User: The target is the Nudix hydrolase domain of GDP-mannose pyrophosphatase from Yersinia pestis.

Target sequence: DRGNGATILLYNRQQGTVVLIEQFRMPTYVNGNASGMLLEACAGLLDNDSPEACIRREAMEETGYQVDKVQKLFEAYMSPGGVTELVYFFAAEYHPDQKITDEVGVEDEVIEVVELPFHDALAMVADGRIKDGKTIML

Starting minibinder: SIDPYELKSAGMLILVLGAVQVFFKKYEENGGKPEEPDPFTPADQREAIAIARRLMPANLKAVANH

Co-folded model of the target and the binder:
Amino acid sequence: DRGNGATILLYNRQQGTVVLIEQFRMPTYVNGNASGMLLEACAGLLDNDSPEACIRREAMEETGYQVDKVQKLFEAYMSPGGVTELVYFFAAEYHPDQKITDEVGVEDEVIEVVELPFHDALAMVADGRIKDGKTIML
Amino acid sequence: SIDPYELKSAGMLILVLGAVQVFFKKYEENGGKPEEPDPFTPADQREAIAIARRLMPANLKAVANH
Repeated sequence: DRGNGATILLYNRQQGTVVLIEQFRMPTYVNGNASGMLLEACAGLLDNDSPEACIRREAMEETGYQVDKVQKLFEAYMSPGGVTELVYFFAAEYHPDQKITDEVGVEDEVIEVVELPFHDALAMVADGRIKDGKTIML
Repeated sequence: SIDPYELKSAGMLILVLGAVQVFFKKYEENGGKPEEPDPFTPADQREAIAIARRLMPANLKAVANH
């Protein structure tokens, strides 16, 4: 049983950039990604927080940004490996002065913060950096 | 066979990229304004999902369409 989650994409319209994270994932390593590092949007489990409180916490912990306004985009059910999860999707515009710390990751997490041009992020997805998979339900 | 977590991560990323594309388009269409992003409407949501479907790798598109 997996709890519900939230994810957020930080974007900067003036710079044309987004912030992603690169994180070690044991299942990815086991399945042939030799580094185990996976480029992804900031995300986490709700635990006992509201979705917005969760995503503000996760953005600070994983990227070091204290975002101002978060916009709810949609909710989607996702069934990775046959277990259905409800995920809350957010976006927030970020600015350089909102980066409070470069110390990211909690406990044993290994996280790299990656700021890149939005069109490079699109190209990475289109380039097939994403493996084959099961149907994603909306 | 793909790791389920990689599939979930990919799906989440593709969906949020679709939504952020909508915000970038609105910004460009308004000449680099307004100062705040517009509210994310149901029409924006539908467009974001349409963009996300076009972004999906061929293997994911085949699964999503069937």

All structures and binding effects here are model predictions, and experiments might show something different.

What happens to the binder with glutamate in place of Lys8, isoleucine in place of Phe23 and glutamate in place of Pro34?

Expert: Predicted affinity is about the same, so the starting design remains the baseline. On the binder's first helix, Glu8 turns a salt bridge with target Glu85 into a pairing of like charges, while Ile23 keeps target Tyr11 but loses Gln71 and Leu73. In the loop, Glu34 adds a hydrogen bond to target Gln14, which may offset those losses.

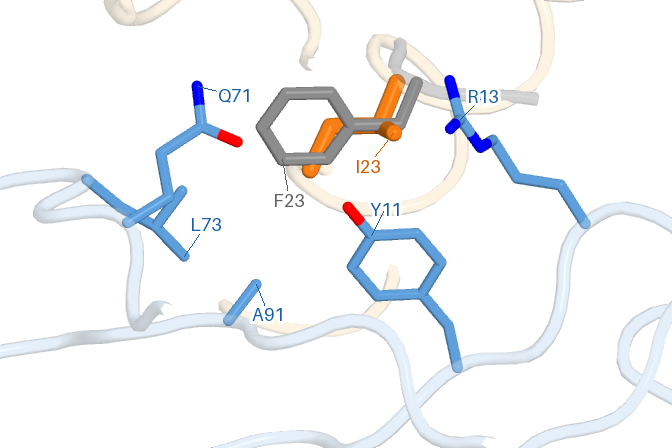
Isoleucine (orange) in place of Phe23 (gray), with target Tyr11, Gln71 and Leu73 in blue. In every panel, a dashed line is a polar contact in that particular model; a bond that most other predictions lack is treated as absent in the text.

User: What about histidine in place of Ile2, arginine in place of Glu6 and glutamine in place of Met12?

Expert: Together they are predicted to be harmless, with no gain. Near the binder's N-terminus, His2 trades target Lys131 and Asp132 for Met137 and Leu138, and Arg6 drops a hydrogen bond to target Thr28. Polar Gln12 retains only Phe89 of the target patch that methionine covers. New backbone hydrogen bonds from the binder's first two residues may compensate.

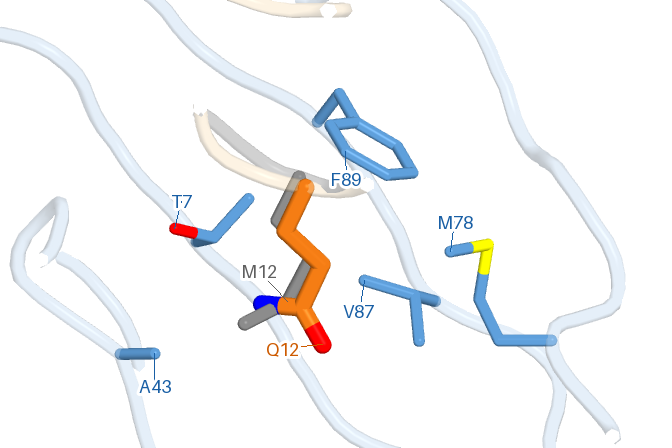
Glutamine in place of Met12, near target Thr7, Met78, Val87 and Phe89.

User: And glutamate in place of Tyr5, tryptophan in place of Phe24 and aspartate in place of Glu36?

Expert: Predicted affinity decreases sharply, and the binder shifts position. Its Tyr5 hydrogen bonds to target Arg25 and Glu40, whereas Glu5 pairs with target Arg2 and sits near the like charge of Glu85. Trp24 keeps phenylalanine's neighbors, and Asp36 loses only a marginal contact. Losing the tyrosine is a plausible cause, though tryptophan's bulk could also matter.

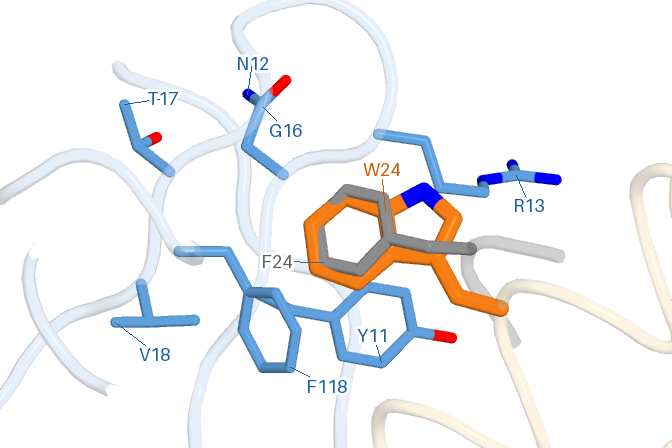
Tryptophan in place of Phe24, among target Tyr11, Asn12, Arg13, Gly16 and Phe118.

User: How does aspartate in place of Tyr27 fare alone?

Expert: It is predicted to impair binding severely. Tyr27, late in the first helix, lies against target Arg13 and Gln14. With aspartate the binder cannot be placed reliably, so its new contacts are unknown. A short carboxylate probably cannot replace the ring's broad surface, even beside an arginine, and aspartate also tends to destabilize helices.

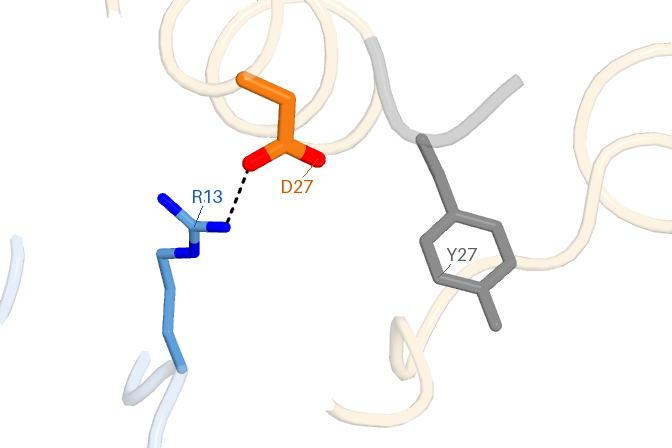
Aspartate in place of Tyr27, with target Arg13 and the old binder laid onto the new pose.

User: What about tyrosine in place of Asp3, phenylalanine in place of Leu13 and tyrosine in place of Phe24?

Expert: This variant comes out far behind in the prediction, with no dependable binding arrangement. In the baseline, Asp3 hydrogen bonds to target Asn31, Leu13 meets target Val125, and Phe24 nestles by target Tyr11 and Phe118. All three replacements are larger, so crowding is possible, but none can be singled out.

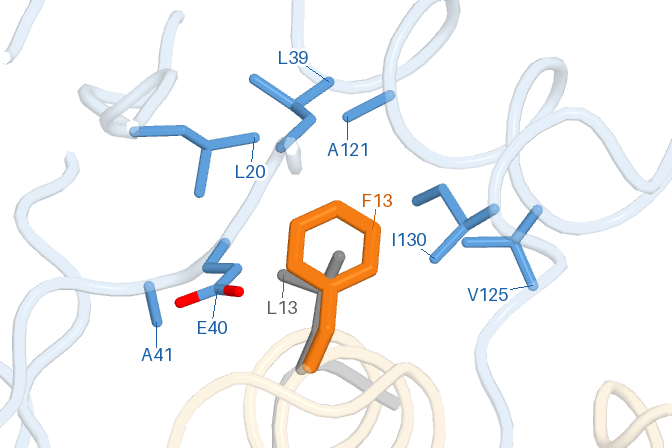
Phenylalanine in place of Leu13, near target Leu20, Val125 and Ile130.

User: What does isoleucine in place of Phe23 do by itself?

Expert: It leaves predicted affinity essentially unchanged. The smaller side chain again holds target Tyr11 and gives up Gln71 and Leu73, suggesting that the ring's extra reach is dispensable.

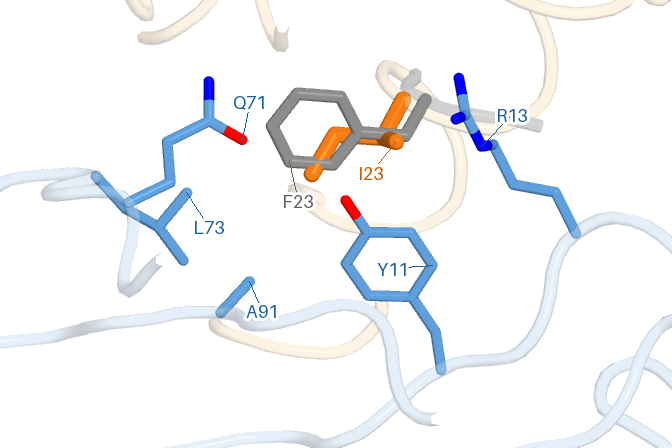
Isoleucine in place of Phe23, beside target Tyr11, Gln71 and Leu73.

User: How about glutamate in place of Gly11, methionine in place of Leu15 and glutamate in place of Tyr27?

Expert: The combination is predicted to be very harmful, and the pose moves. Glu11 brings a charge to the fringe of target Met78 and Pro80, while Met15 keeps target Phe74 and Phe89 but loses Leu138. Glu27 forms a salt bridge with target Arg13 without rescuing the variant. That fits a preference for a ring at binder position 27, although the other substitutions may contribute.

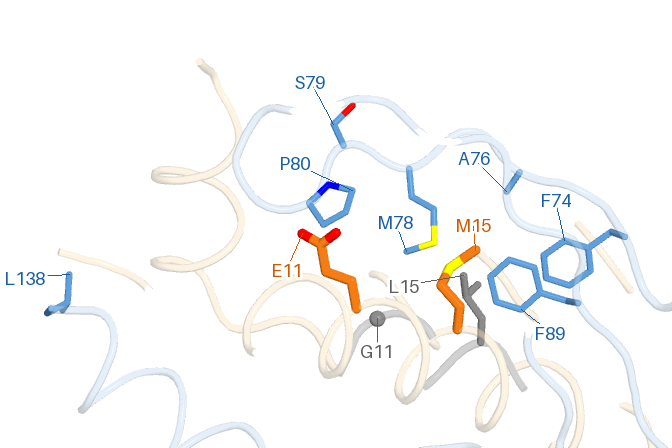
Methionine in place of Leu15 and glutamate in place of Gly11, near target Phe74, Met78 and Phe89.

User: And leucine in place of Val16, isoleucine in place of Phe23 and glutamine in place of His66?

Expert: Predicted affinity increases slightly, and all three enter the baseline. Midway along the first helix, Leu16 keeps valine's contacts with target Leu9 and Phe89 and extends to Thr7 and Ile8. Ile23 is neutral alone, and neither residue at position 66 steadily touches the target. Fuller packing against the target's strands is therefore the likeliest explanation, though leucine is not tested separately.

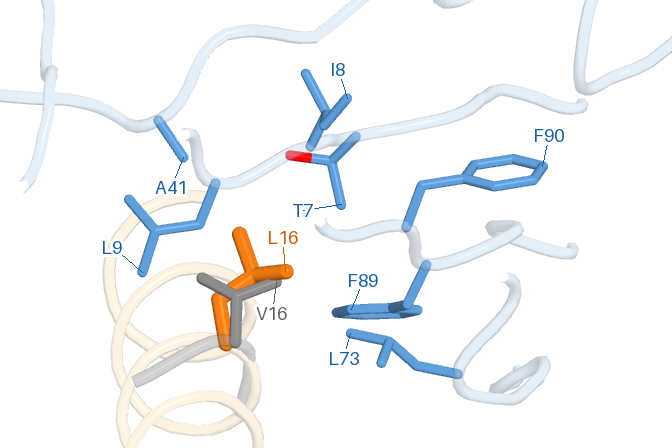
Leucine in place of Val16, against target Thr7, Ile8, Leu9 and Phe89.

User: What about methionine in place of Ile49?

Expert: The variant comes out level in the prediction and is not kept. On the second helix, Ile49 has no lasting target contact. The longer methionine reaches target Phe74, but that brings no clear benefit here.

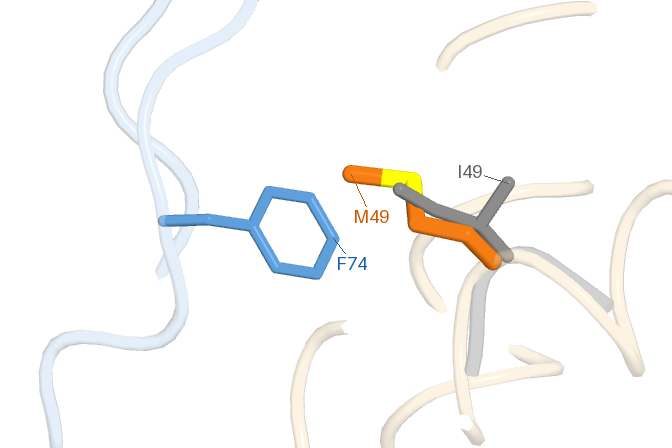
Methionine in place of Ile49, beside target Phe74.

User: And arginine in place of Lys8?

Expert: Predicted affinity holds steady, as does the baseline. Arginine preserves the salt bridge to target Glu85 and the contacts with Met78 and Pro80, so either long, positive side chain seems to serve.

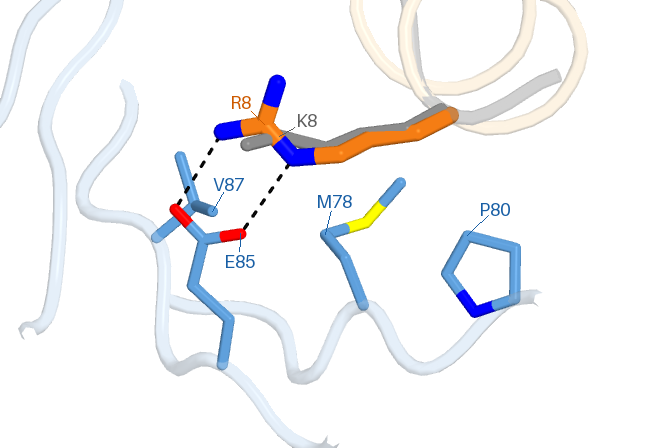
Arginine in place of Lys8, near target Met78, Pro80 and Glu85.

User: What happens with leucine in place of Val20, phenylalanine in place of Gln21 and leucine in place of Ile23?

Expert: These first-helix substitutions are predicted to be harmless but are not adopted. Each keeps its predecessor's partners: Leu20 meets target Leu9, Tyr11 and Phe118, Phe21 meets target Phe118, and Leu23 meets target Tyr11. The added hydrophobic bulk apparently finds little new surface to cover.

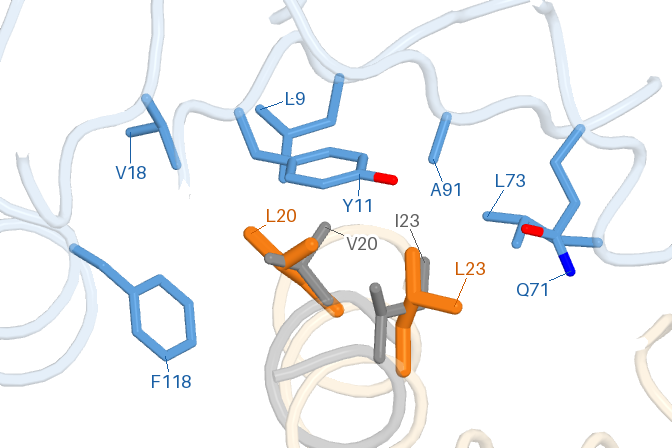
Leucine in place of both Val20 and Ile23, near target Leu9, Tyr11 and Phe118.

User: What if arginine in place of Lys8 and methionine in place of Ile49 come with glutamate in place of Asp38?

Expert: That variant comes out slightly ahead in the prediction and becomes the baseline. Arg8 keeps the salt bridge to target Glu85, Met49 adds target Phe74, and loop residue Glu38 retains a backbone hydrogen bond to target Gln71. The first two are neutral individually, so small effects may be adding up, but the contacts do not settle it.

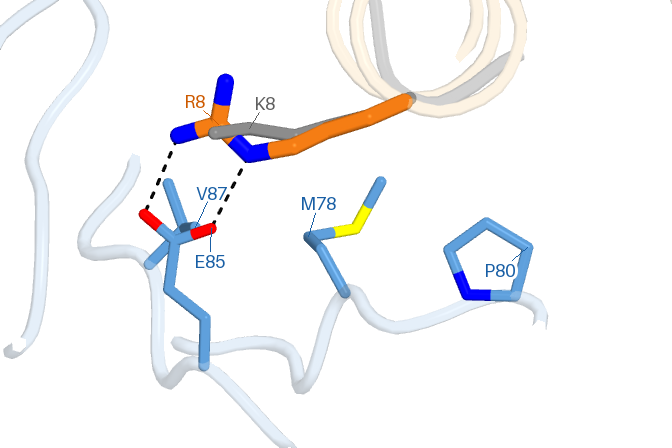
Arginine in place of Lys8, with target Met78, Pro80, Glu85 and Val87.

User: How about leucine in place of Pro37, glycine in place of Glu38 and methionine in place of Leu55?

Expert: Predicted binding hardly changes, and the baseline stands. Leu37 only grazes target Gln71, as proline does, and Gly38 still bonds to that residue through its backbone, which requires no side chain. On the second helix, Met55 takes over leucine's contact with target Leu122.

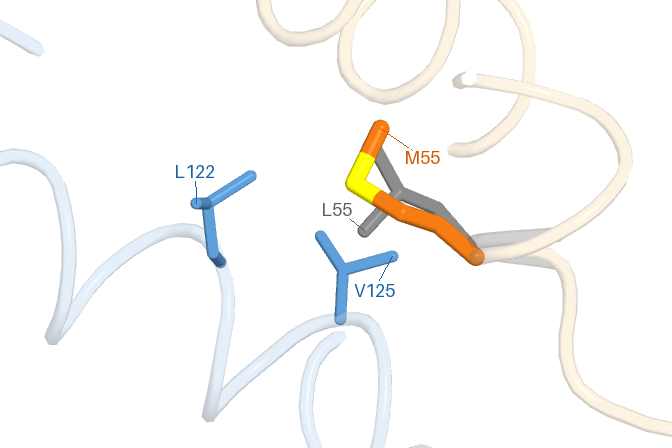
Methionine in place of Leu55, near target Leu122 and Val125.

User: What does phenylalanine in place of Tyr27 do?

Expert: It is predicted to be harmless, and tyrosine stays. The ring still rests against target Arg13, though contact with Tyr11 is lost. Set beside the aspartate result, this suggests that the aromatic surface matters much more than the hydroxyl.

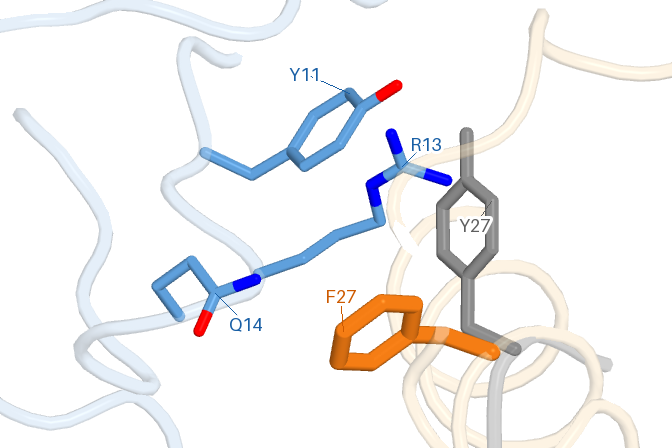
Phenylalanine in place of Tyr27, beside target Tyr11, Arg13 and Gln14.

User: And tryptophan in place of Leu16, phenylalanine in place of Val20 and glutamate in place of Gly32?

Expert: Predicted affinity decreases greatly, and the binder is displaced. Trp16 leaves target Thr7, Ile8 and Phe89 for Tyr11, Leu73 and Ala91, while Phe20 loses target Leu9. In the loop, Glu32 lacks glycine's backbone hydrogen bond to target Arg13. Two large rings a helical turn apart may overfill the space against the strands, although the loop change could share the blame.

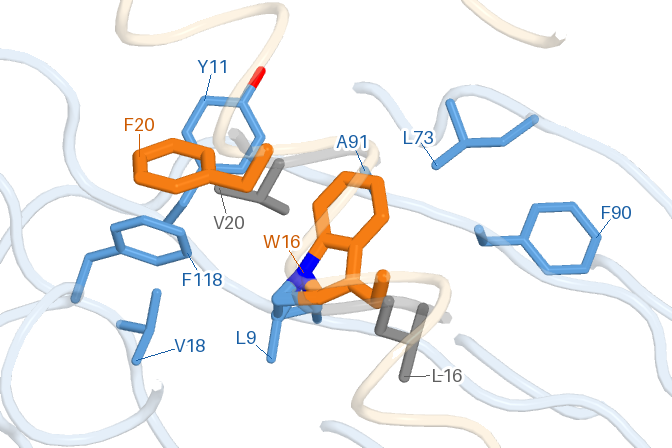
Tryptophan in place of Leu16 and phenylalanine in place of Val20, near target Leu9, Tyr11, Leu73 and Phe118.

User: What about phenylalanine in place of Asn59?

Expert: This substitution is predicted to improve binding and joins the baseline. Asn59, on the second helix, makes no consistent target contact, whereas phenylalanine lies against target Val125, Gly128 and Ile130. As the only change it earns the credit, probably by covering a nonpolar patch where a target helix runs into a loop.

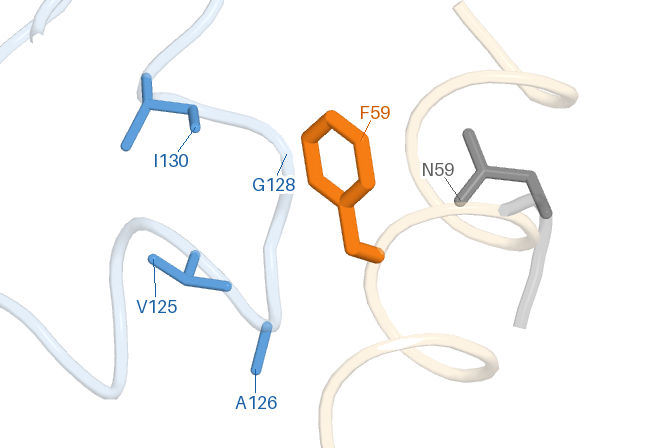
Phenylalanine in place of Asn59, near target Val125, Gly128 and Ile130, with the old binder laid onto the new pose.

User: And tyrosine in place of Leu55?

Expert: The prediction is about even, so leucine remains. Tyrosine keeps target Leu122 and also reaches Ala126, while some first-helix contacts slip elsewhere. This position seems to accept a larger side chain without rewarding it.

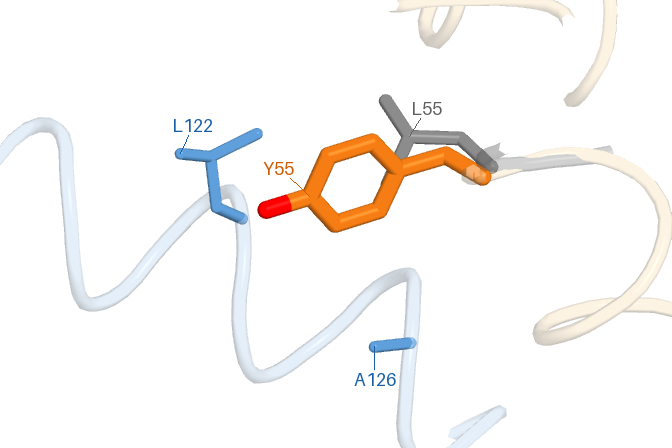
Tyrosine in place of Leu55, beside target Leu122 and Ala126.

User: Which design is best overall?

Expert: It is the baseline carrying Arg8, Leu16, Ile23, Glu38, Met49, Phe59 and Gln66. It comes out far ahead of the start in the prediction, with a confidently modelled interface.

Final sequence: SIDPYELRSAGMLILLLGAVQVIFKKYEENGGKPEEPEPFTPADQREAMAIARRLMPAFLKAVANQ

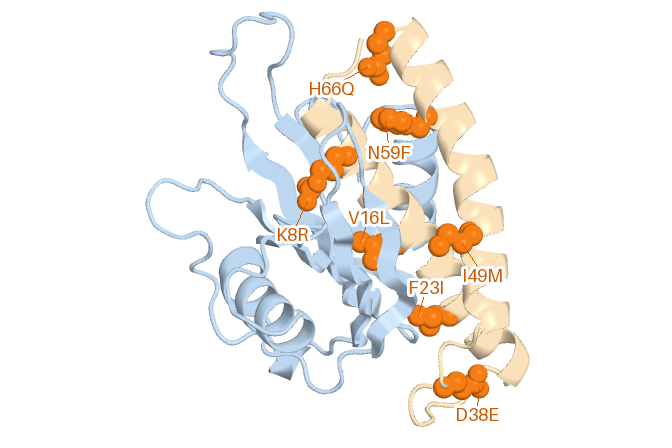
The whole final complex, with the target pale blue, the binder pale orange and side chains that differ from the start as orange spheres.

User: What does this target want from a binder?

Expert: The predictions favor a hydrophobic helix face with medium-sized side chains. Binder Met12, Leu15, Leu16 and Val20 cover the target's strands around Leu9, Phe74 and Phe89, while binder Leu13 and Leu17 meet the target helix bearing Val125. Aromatic rings extend this core: Phe24 by target Tyr11 and Phe118, tyrosine or phenylalanine at position 27 against target Arg13, and Phe59, the clearest single gain, on target Val125 and Ile130.

At the polar edge, the favored design keeps Tyr5 against target Arg25 and Glu40. Its Arg8 pairs with target Glu85, though that charge appears dispensable. Binder positions 23 and 55 accept several hydrophobic side chains.

The predictions argue most directly against aspartate at binder position 27. With less certainty, because the substitutions come in groups, they also disfavor glutamate at positions 5, 11 and 27, large rings at 13, 16 and 20, and anything bulkier than phenylalanine at 24.